# Fitting a nanobody to a Pseudomonadota kinase

The starting design is a nanobody that rests its CDR2, CDR3 and nearby framework against a helix and several strands of a kinase from Pseudomonadota. All structures and binding outcomes here come from computation rather than measurement.

Target sequence: MPTAHLIHGYIGAGKTTFARRLERKLPAIRFSHGEWMARLYGDDPPVDQFQEFHDRVSKLIETHWTRCVELGLDVVLDLGFWSRTQRSQTRATAVALGASARLYRLECPDDEAWRRVERLNLYLDGSLHIVRHTFDALKSRFEPLGDDEERIEVEL

Starting binder sequence: DVQLVESGGGLVQPGGSLRLSCAASGRSFSRYSMGWFRQAPGKEREFIGAIDNETGSKYYALSEYGRFTISRDNSKNTLYLQMNSLRPEDTAVYYCAAARRLDPGNPGPYEYWGQGTLVTVSS

Predicted complex (target, then binder):
């Protein structure tokens, strides 16, 4: 029975690094929304087209990760999982396909997470450019895990 | 082949602390990721935590997060579990396990298992 590995964490928490390590340890295929965005549309897509590009990437990723699970492969989903709705819908999709779902929580102090973002901005390679104002503003969209959400706590 | 022997179990009062050790024999201890599991009477085996052999990353089950700390000392071929703020529901047989390909909460990839050490938390 394949497993869908869901990586939860805010910007700069180390999700992509962890996802790559997990993919290397498992027979699994990794999907990273930020990486696909950067590779397809550049590291700083136009604001007025960002939502359209984001939605296209999300749909392509879903088409492929669900097919991988149908074929019996583990998938590593580096998709943010900020919203409780996204987490529960993805779990339900995995279960409907005959897979289990495992949620990983990555926590990182804001100062450390921001330093990682600053470093990534200097050497963009499959990541989006993020300014400090955006880093701070997007926190309001980050829904922490509820006590009822089973997960593995990760300390990098 | 790797052989694993847990030690450090015993009787402890609620709120107390205990440190479990898992001594490994055999070559290439550093090539294995290590984990701790437990099994209470009449319950299924439960994941506690794991540590990745290559990165040192640590993984913990939600229920014990903040109370238990996993660590390893490759020079002594030993895995540790520090258990603080113990509760009666922590009473179980504790097992260490080794895996080449770590899938933290999944017992299946763990190739070698110890015999277990009993921890009893009671007044």
């Amino acid at each position: 029975m394949p497993t869908a590995h869901l990586i939860h964490g805010y910007i700069g928490a180390g999700k992509t690094t962890f996802a790559r390590r997990l993919e290397r340890k498992l027979p699994a295929i990794r999907f990273s929304h930020g990486e696909w965005m950067a590779r397809l549309y550049g590291d700083d897509p136009p604001v007025d087209q960002f939502q359209e590009f984001h939605d296209r990437v999300s749909k392509l990723i879903e088409t492929h990760w669900t097919r991988c699970v149908e074929l019996g492969l583990d998938v590593v989903l580096d998709l943010g999982f900020w919203s409780r709705t996204q987490r529960s819908q993805t779990r339900a999709t995995a279960v409907a396909l005959g897979a289990s779902a495992r949620l990983y929580r990555l926590e990182c102090p804001d100062d450390e997470a921001w330093r990682r973002v600053e470093r990534l901005n200097l050497y963009l390679d499959g990541s989006l450019h993020i300014v400090r104002h955006t880093f701070d503003a997007l926190k309001s969209r980050f829904e922490p895990l509820g006590d009822d959400e089973e997960r593995i706590e990760v300390e990098l | 082949d790797v052989q694993l022997v847990e030690s450090g179990g015993g009787l402890v009062q609620p709120g107390g602390s205990l440190r479990l050790s898992c001594a490994a024999s055999g070559r290439s201890f550093s090539r294995y990721s290590m984990g701790w599991f437990r099994q209470a009477p009449g319950k299924e085996r439960e994941f506690i935590g794991a540590i990745d052999n290559e990165t040192g990353s640590k993984y913990y089950a939600l229920s014990e997060y903040g109370r238990f700390t996993i660590s390893r000392d490759n020079s002594k071929n030993t895995l540790y579990l520090q258990m603080n703020s113990l509760r009666p529901e922590d009473t179980a047989v504790y097992y260490c396990a080794a895996a080449r390909r770590l899938d933290p909460g999944n017992p299946g990839p763990y190739e070698y298992w110890g015999q277990g050490t009993l921890v009893t938390v009671s007044s």

Numbering runs sequentially along each chain, without an antibody scheme. Binder residues D52, N53 and E54 gather around K25 on the target helix. The binder's K58 and Y60 form backbone hydrogen bonds with target strand residues E155 and E153, while its CDR3 reaches target L26, R102 and Y104.

Each trial makes substitutions in the template, the best binder so far.

## Contacts of CDR2 and CDR3

Problem 1. Binder G105, in CDR3, only grazes target R102 and I152. What does G105Y do?

Solution. Predicted affinity is far lower, and the variant has no reliable binding pose. A bulky ring may not fit here, or the loop may need glycine's flexibility.

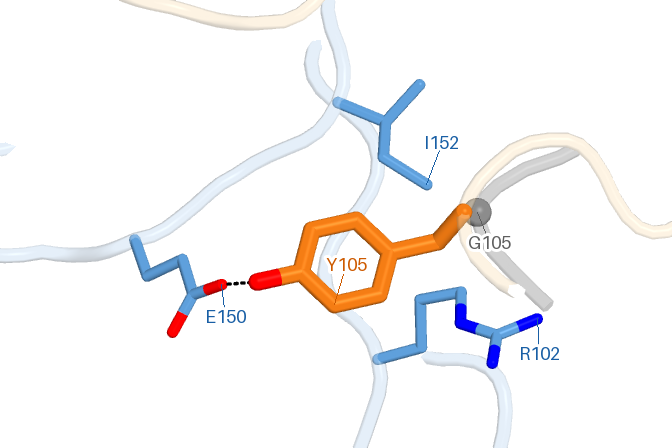
G105Y is shown near target R102, E150 and I152, with the old side chain gray, the new one orange and target residues blue. Throughout, dashed lines are the polar contacts of just the one model drawn; only those that persist from model to model count as bonds in the text.

Problem 2. In CDR2, D52 forms a salt bridge with target K25, and S57 rests against target L156. How does D52Q/S57R fare?

Solution. The pair is predicted to impair binding severely, leaving the binder's placement uncertain. Removing a negative charge and adding a positive one beside a basic helix could both contribute.

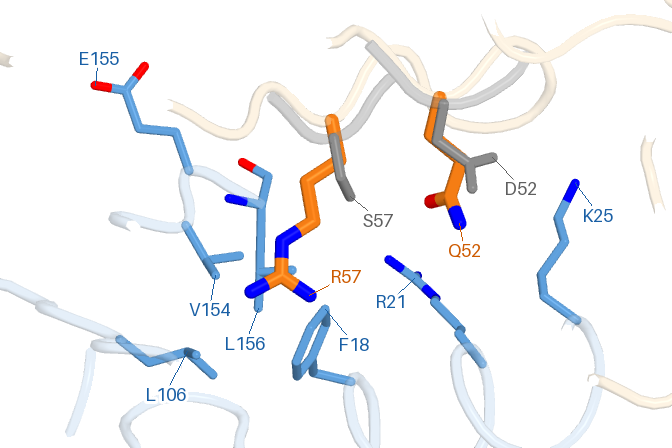
D52Q/S57R is laid onto the template's pose beside target F18, R21, K25 and L156.

Problem 3. Binder K58 shares a backbone hydrogen bond with target E155. What follows from K58T?

Solution. Predicted affinity drops sharply, and no dependable pose emerges. Threonine can make the same backbone bond, so that contact does not explain the loss. Lysine's charge may matter near this acidic strand.

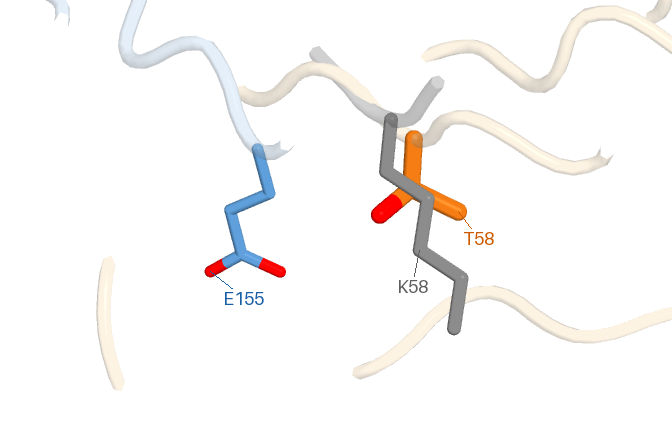
K58T is overlaid on the template's pose next to target E155.

Problem 4. Binder D52 pairs with target K25, while N106 in CDR3 brushes target R102. What is the effect of D52Y/N106Q?

Solution. Predicted affinity is much lower, with no convincing arrangement of the complex. Losing the salt bridge is a plausible cause, though the two substitutions cannot be separated.

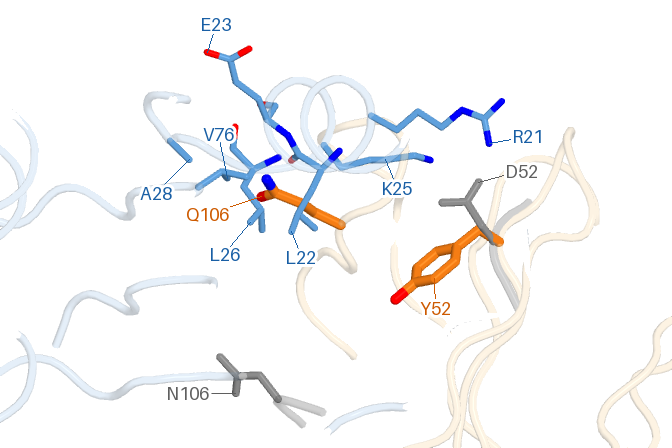
D52Y/N106Q is laid onto the template's pose near target R21, L22, K25 and L26.

Problem 5. Binder S57 lies against target L156. Does S57M change anything?

Solution. Predicted affinity is essentially unchanged, so the template keeps serine. Methionine reaches target F18 as well as L156, but the cost of ordering a flexible side chain may offset that contact.

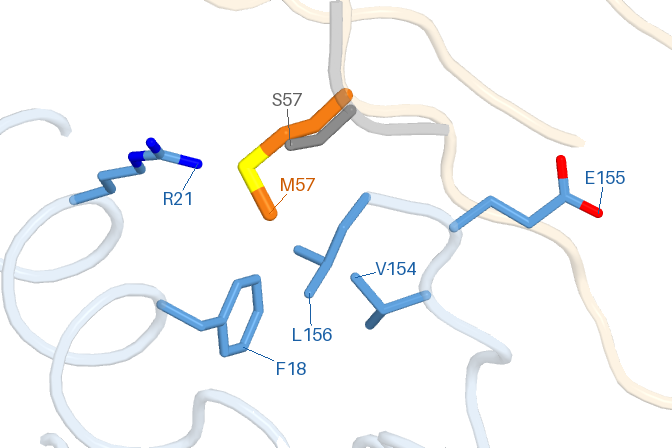
S57M is shown with target F18, R21 and L156.

Problem 6. Binder D52 bridges to target K25. Binder D103 touches target L26 and pairs with target R102, close to the like-charged D74. What does D52W/D103Q do?

Solution. Binding is predicted to suffer greatly, and the pose is unresolved. Removing two salt bridges probably outweighs any relief of repulsion from target D74. The starting design remains the template.

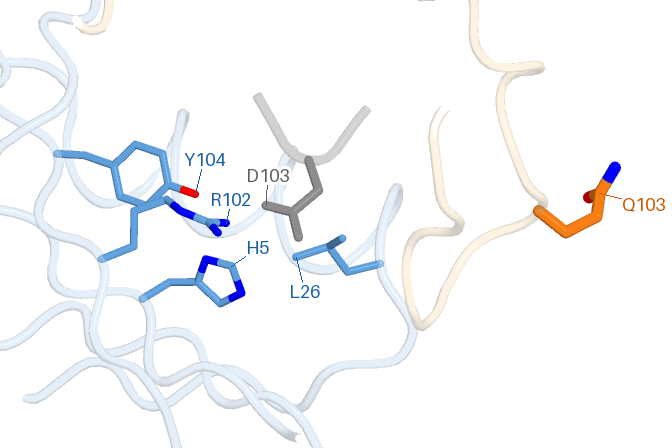
D103Q is overlaid on the template's pose among target H5, L26, R102 and Y104.

## The helix face and its surroundings

Problem 7. Binder T55, in CDR2, leans on target R21. How does T55F fare?

Solution. Predicted affinity is far higher, and this variant becomes the template. The ring lies against target R21, R24 and K25, although binder R101 loses its packing with K25. Phenylalanine probably engages these long, basic side chains better than the short threonine can.

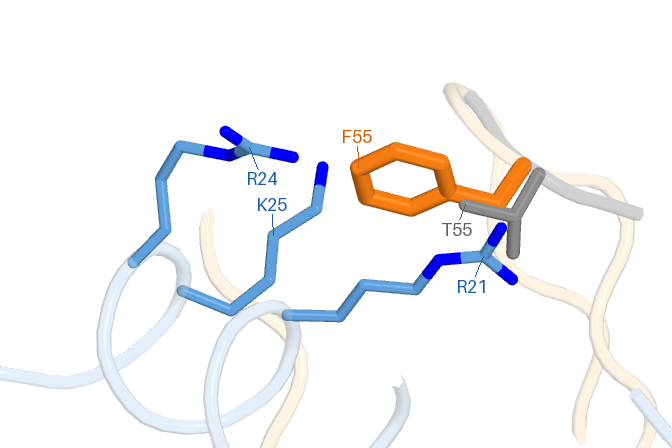
T55F is shown beside target R21, R24 and K25.

Problem 8. Binder R101, in CDR3, now only skims target K25. What follows from R101W?

Solution. The substitution is predicted to impair binding and is dropped. Tryptophan does pack against target K25, so the contacts leave the loss unexplained.

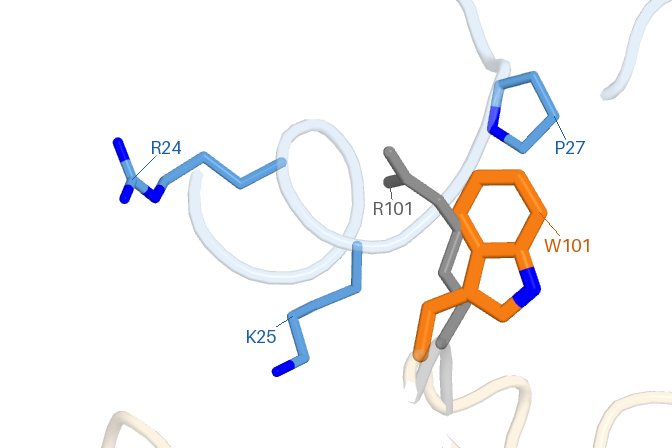
R101W is shown near target R24, K25 and P27.

Problem 9. Binder D52 pairs with target K25, and binder Y59 covers the target's hydrophobic F18, I152 and V154. What is the effect of D52F/Y59P?

Solution. Predicted affinity falls steeply, and the binder cannot be placed reliably. Either substitution could be responsible: one removes a charge, while the other removes a ring and may distort the backbone that pairs with the target strand.

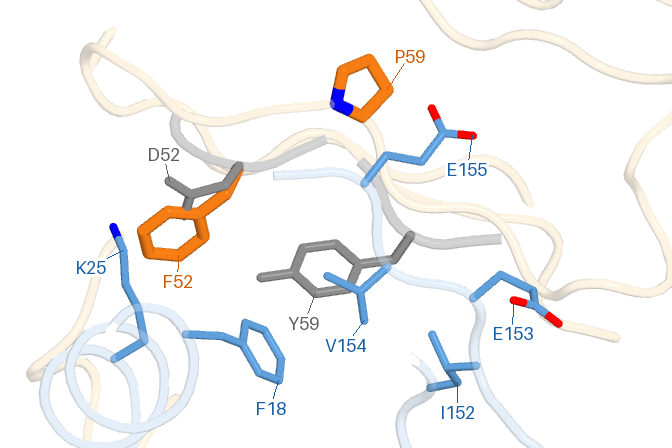
D52F/Y59P is laid onto the template's pose near target F18, K25, I152 and V154.

Problem 10. Binder F55 lies across target R21, R24 and K25. What does F55D do?

Solution. Predicted affinity holds about level, and F55 stays. Aspartate forms a salt bridge with target R21. Elsewhere, binder P104 gains a backbone hydrogen bond to target R102, and binder N53 loses its bond to target K25. Charge pairing apparently can stand in for packing on this helix.

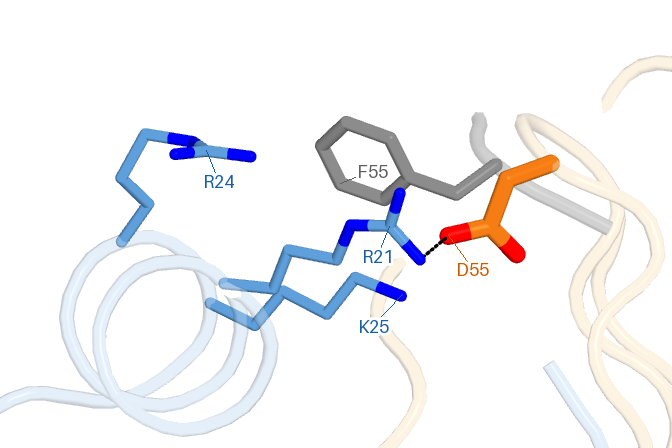
F55D is shown with target R21, R24 and K25.

## The strands and the end of the helix

Problem 11. Binder Y59 contacts target F18, I152 and V154, and binder P104 sits against target Y104. How does Y59I/P104V fare?

Solution. Predicted affinity is far lower, with no trustworthy pose. Both new residues are hydrophobic, which suggests that shape matters, whether that of the flat ring, the rigid proline or both.

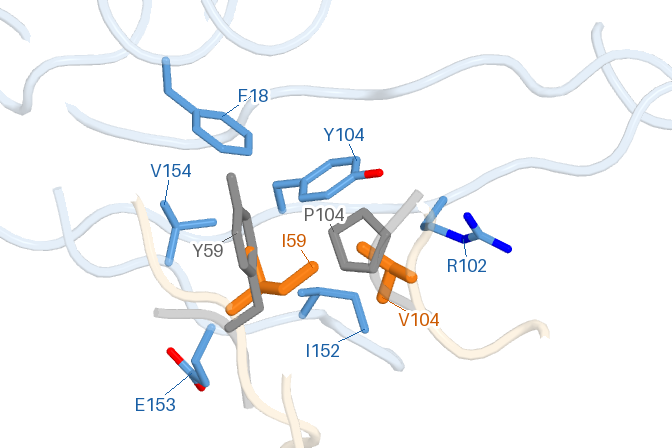
Y59I/P104V is shown near target F18, Y104, I152 and V154.

Problem 12. Binder L102 lightly touches target L22, K25 and L26, and binder N106 grazes target R102. What follows from L102V/N106D?

Solution. The pair is predicted to impair binding, so the template stands. Valine no longer reaches target L22, and aspartate forms no salt bridge with target R102. The shorter reach or the unpaired charge may be the cost.

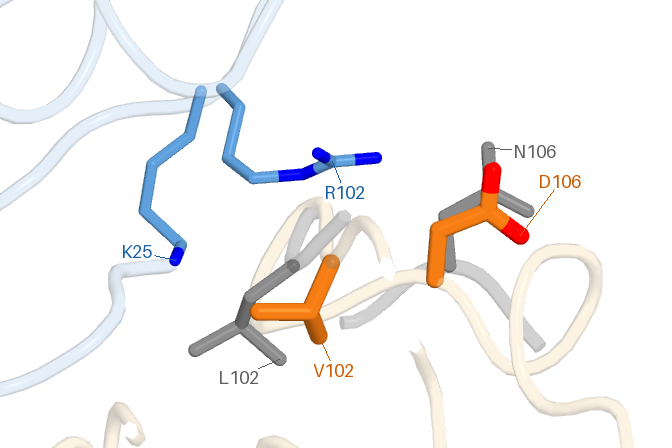
L102V/N106D is shown with target K25 and R102.

Problem 13. Binder N53 hydrogen-bonds to target K25. Binder D103 meets target L26 and R102, near D74. What does N53D/D103I do?

Solution. Predicted affinity is lower, and neither substitution is kept. Binder D53 gains a salt bridge to target K25, while isoleucine keeps the contact with target L26 but loses the bridge to R102. The lost bridge may be worth more than the new one.

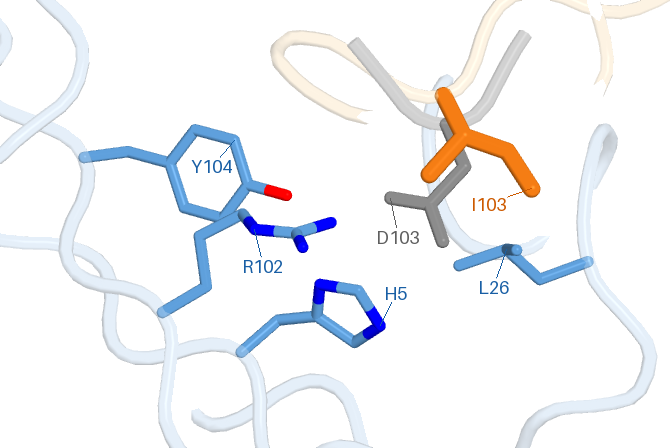
D103I is shown among target H5, L26, R102 and Y104.

## Around target F18 and R21

Problem 14. Binder S57 now only brushes target R21, E155 and L156, while binder Y59 rests on target F18, I152 and V154. What is the effect of S57I/Y59F?

Solution. The pair is predicted to improve binding and enters the template. Isoleucine fits against target F18, R21 and L156, and phenylalanine adds target Y104 to the ring's contacts. Binder L102 also gains a backbone hydrogen bond with target K25. Fuller hydrophobic packing is the likely reason, though neither substitution can be credited alone.

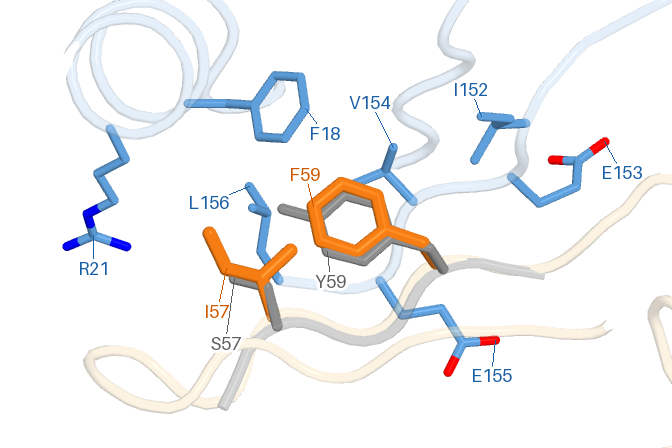
S57I/Y59F is shown with target F18, R21, I152, V154 and L156.

Problem 15. Binder F59 nestles among target F18, Y104, I152 and V154, and binder G105 skims target R102 and I152. How does F59N/G105D fare?

Solution. Predicted affinity is much lower, and no credible pose is found. Asparagine probably suits the hydrophobic patch poorly, and position 105 may again resist a side chain.

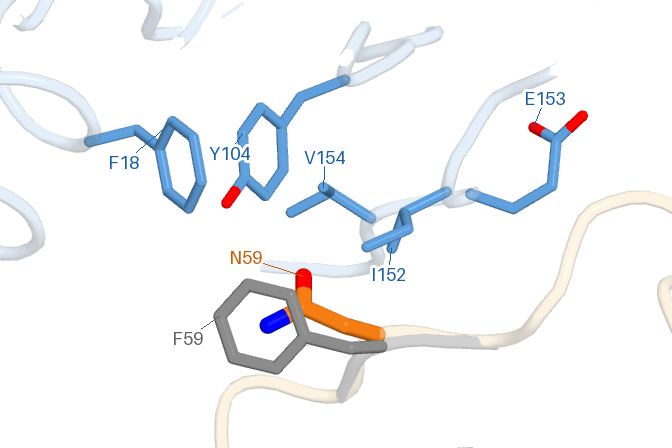
F59N is overlaid on the template's pose beside target F18, Y104, I152 and V154.

Problem 16. Binder F55 now lies against target R21 and R24. What follows from F55M?

Solution. Predicted affinity is about the same, so F55 remains. Methionine packs only against target R21. Binder E54 gains packing and a salt bridge with that arginine, while target K25 gains a backbone hydrogen bond with binder R100 and loses its bond to binder N53. These shifts may roughly cancel.

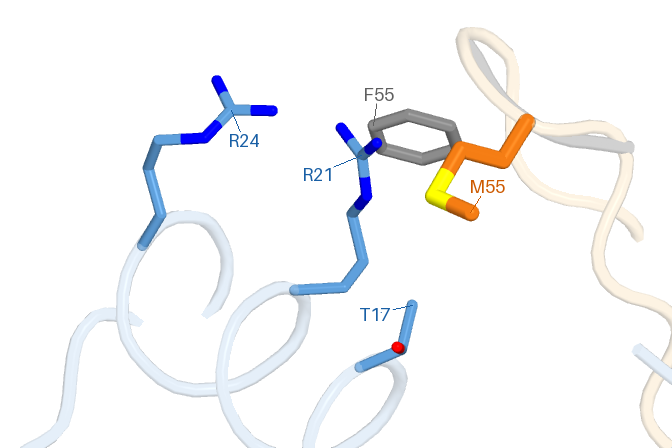
F55M is shown near target T17, R21 and R24.

## What this target wants from a binder

The best design, from trial 14, carries T55F/S57I/Y59F, and its predicted affinity is far higher than the starting design's.

Final sequence: DVQLVESGGGLVQPGGSLRLSCAASGRSFSRYSMGWFRQAPGKEREFIGAIDNEFGIKFYALSEYGRFTISRDNSKNTLYLQMNSLRPEDTAVYYCAAARRLDPGNPGPYEYWGQGTLVTVSS

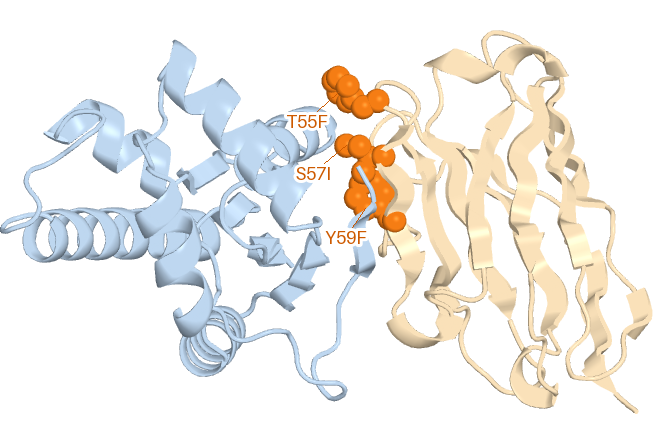
The whole final complex is shown with the target pale blue, the binder pale orange and the side chains of T55F/S57I/Y59F as orange spheres.

The predictions favor a side chain at binder position 55 that engages the basic helix around target R21. Phenylalanine does far better than threonine, and methionine and aspartate each roughly match phenylalanine. Over the hydrophobic patch around target F18, they favor binder I57 together with an aromatic F59.

They also favor keeping binder K58 beside the acidic strand, where the backbones of positions 58 and 60 pair with the target, and keeping R101 in CDR3. Polar and acidic residues at binder positions 52 to 54 appear to suit target K25, as binder D103 suits target R102. The case for D52 and D103 rests on paired substitutions, however, and the D52 salt bridge is not among the final contacts.

The predictions disfavor bulk at binder position 105, along with combinations that remove the ring at 59 or the negative charge at 52 or 103. An added contact alone, as S57M and R101W show, does not ensure higher predicted affinity.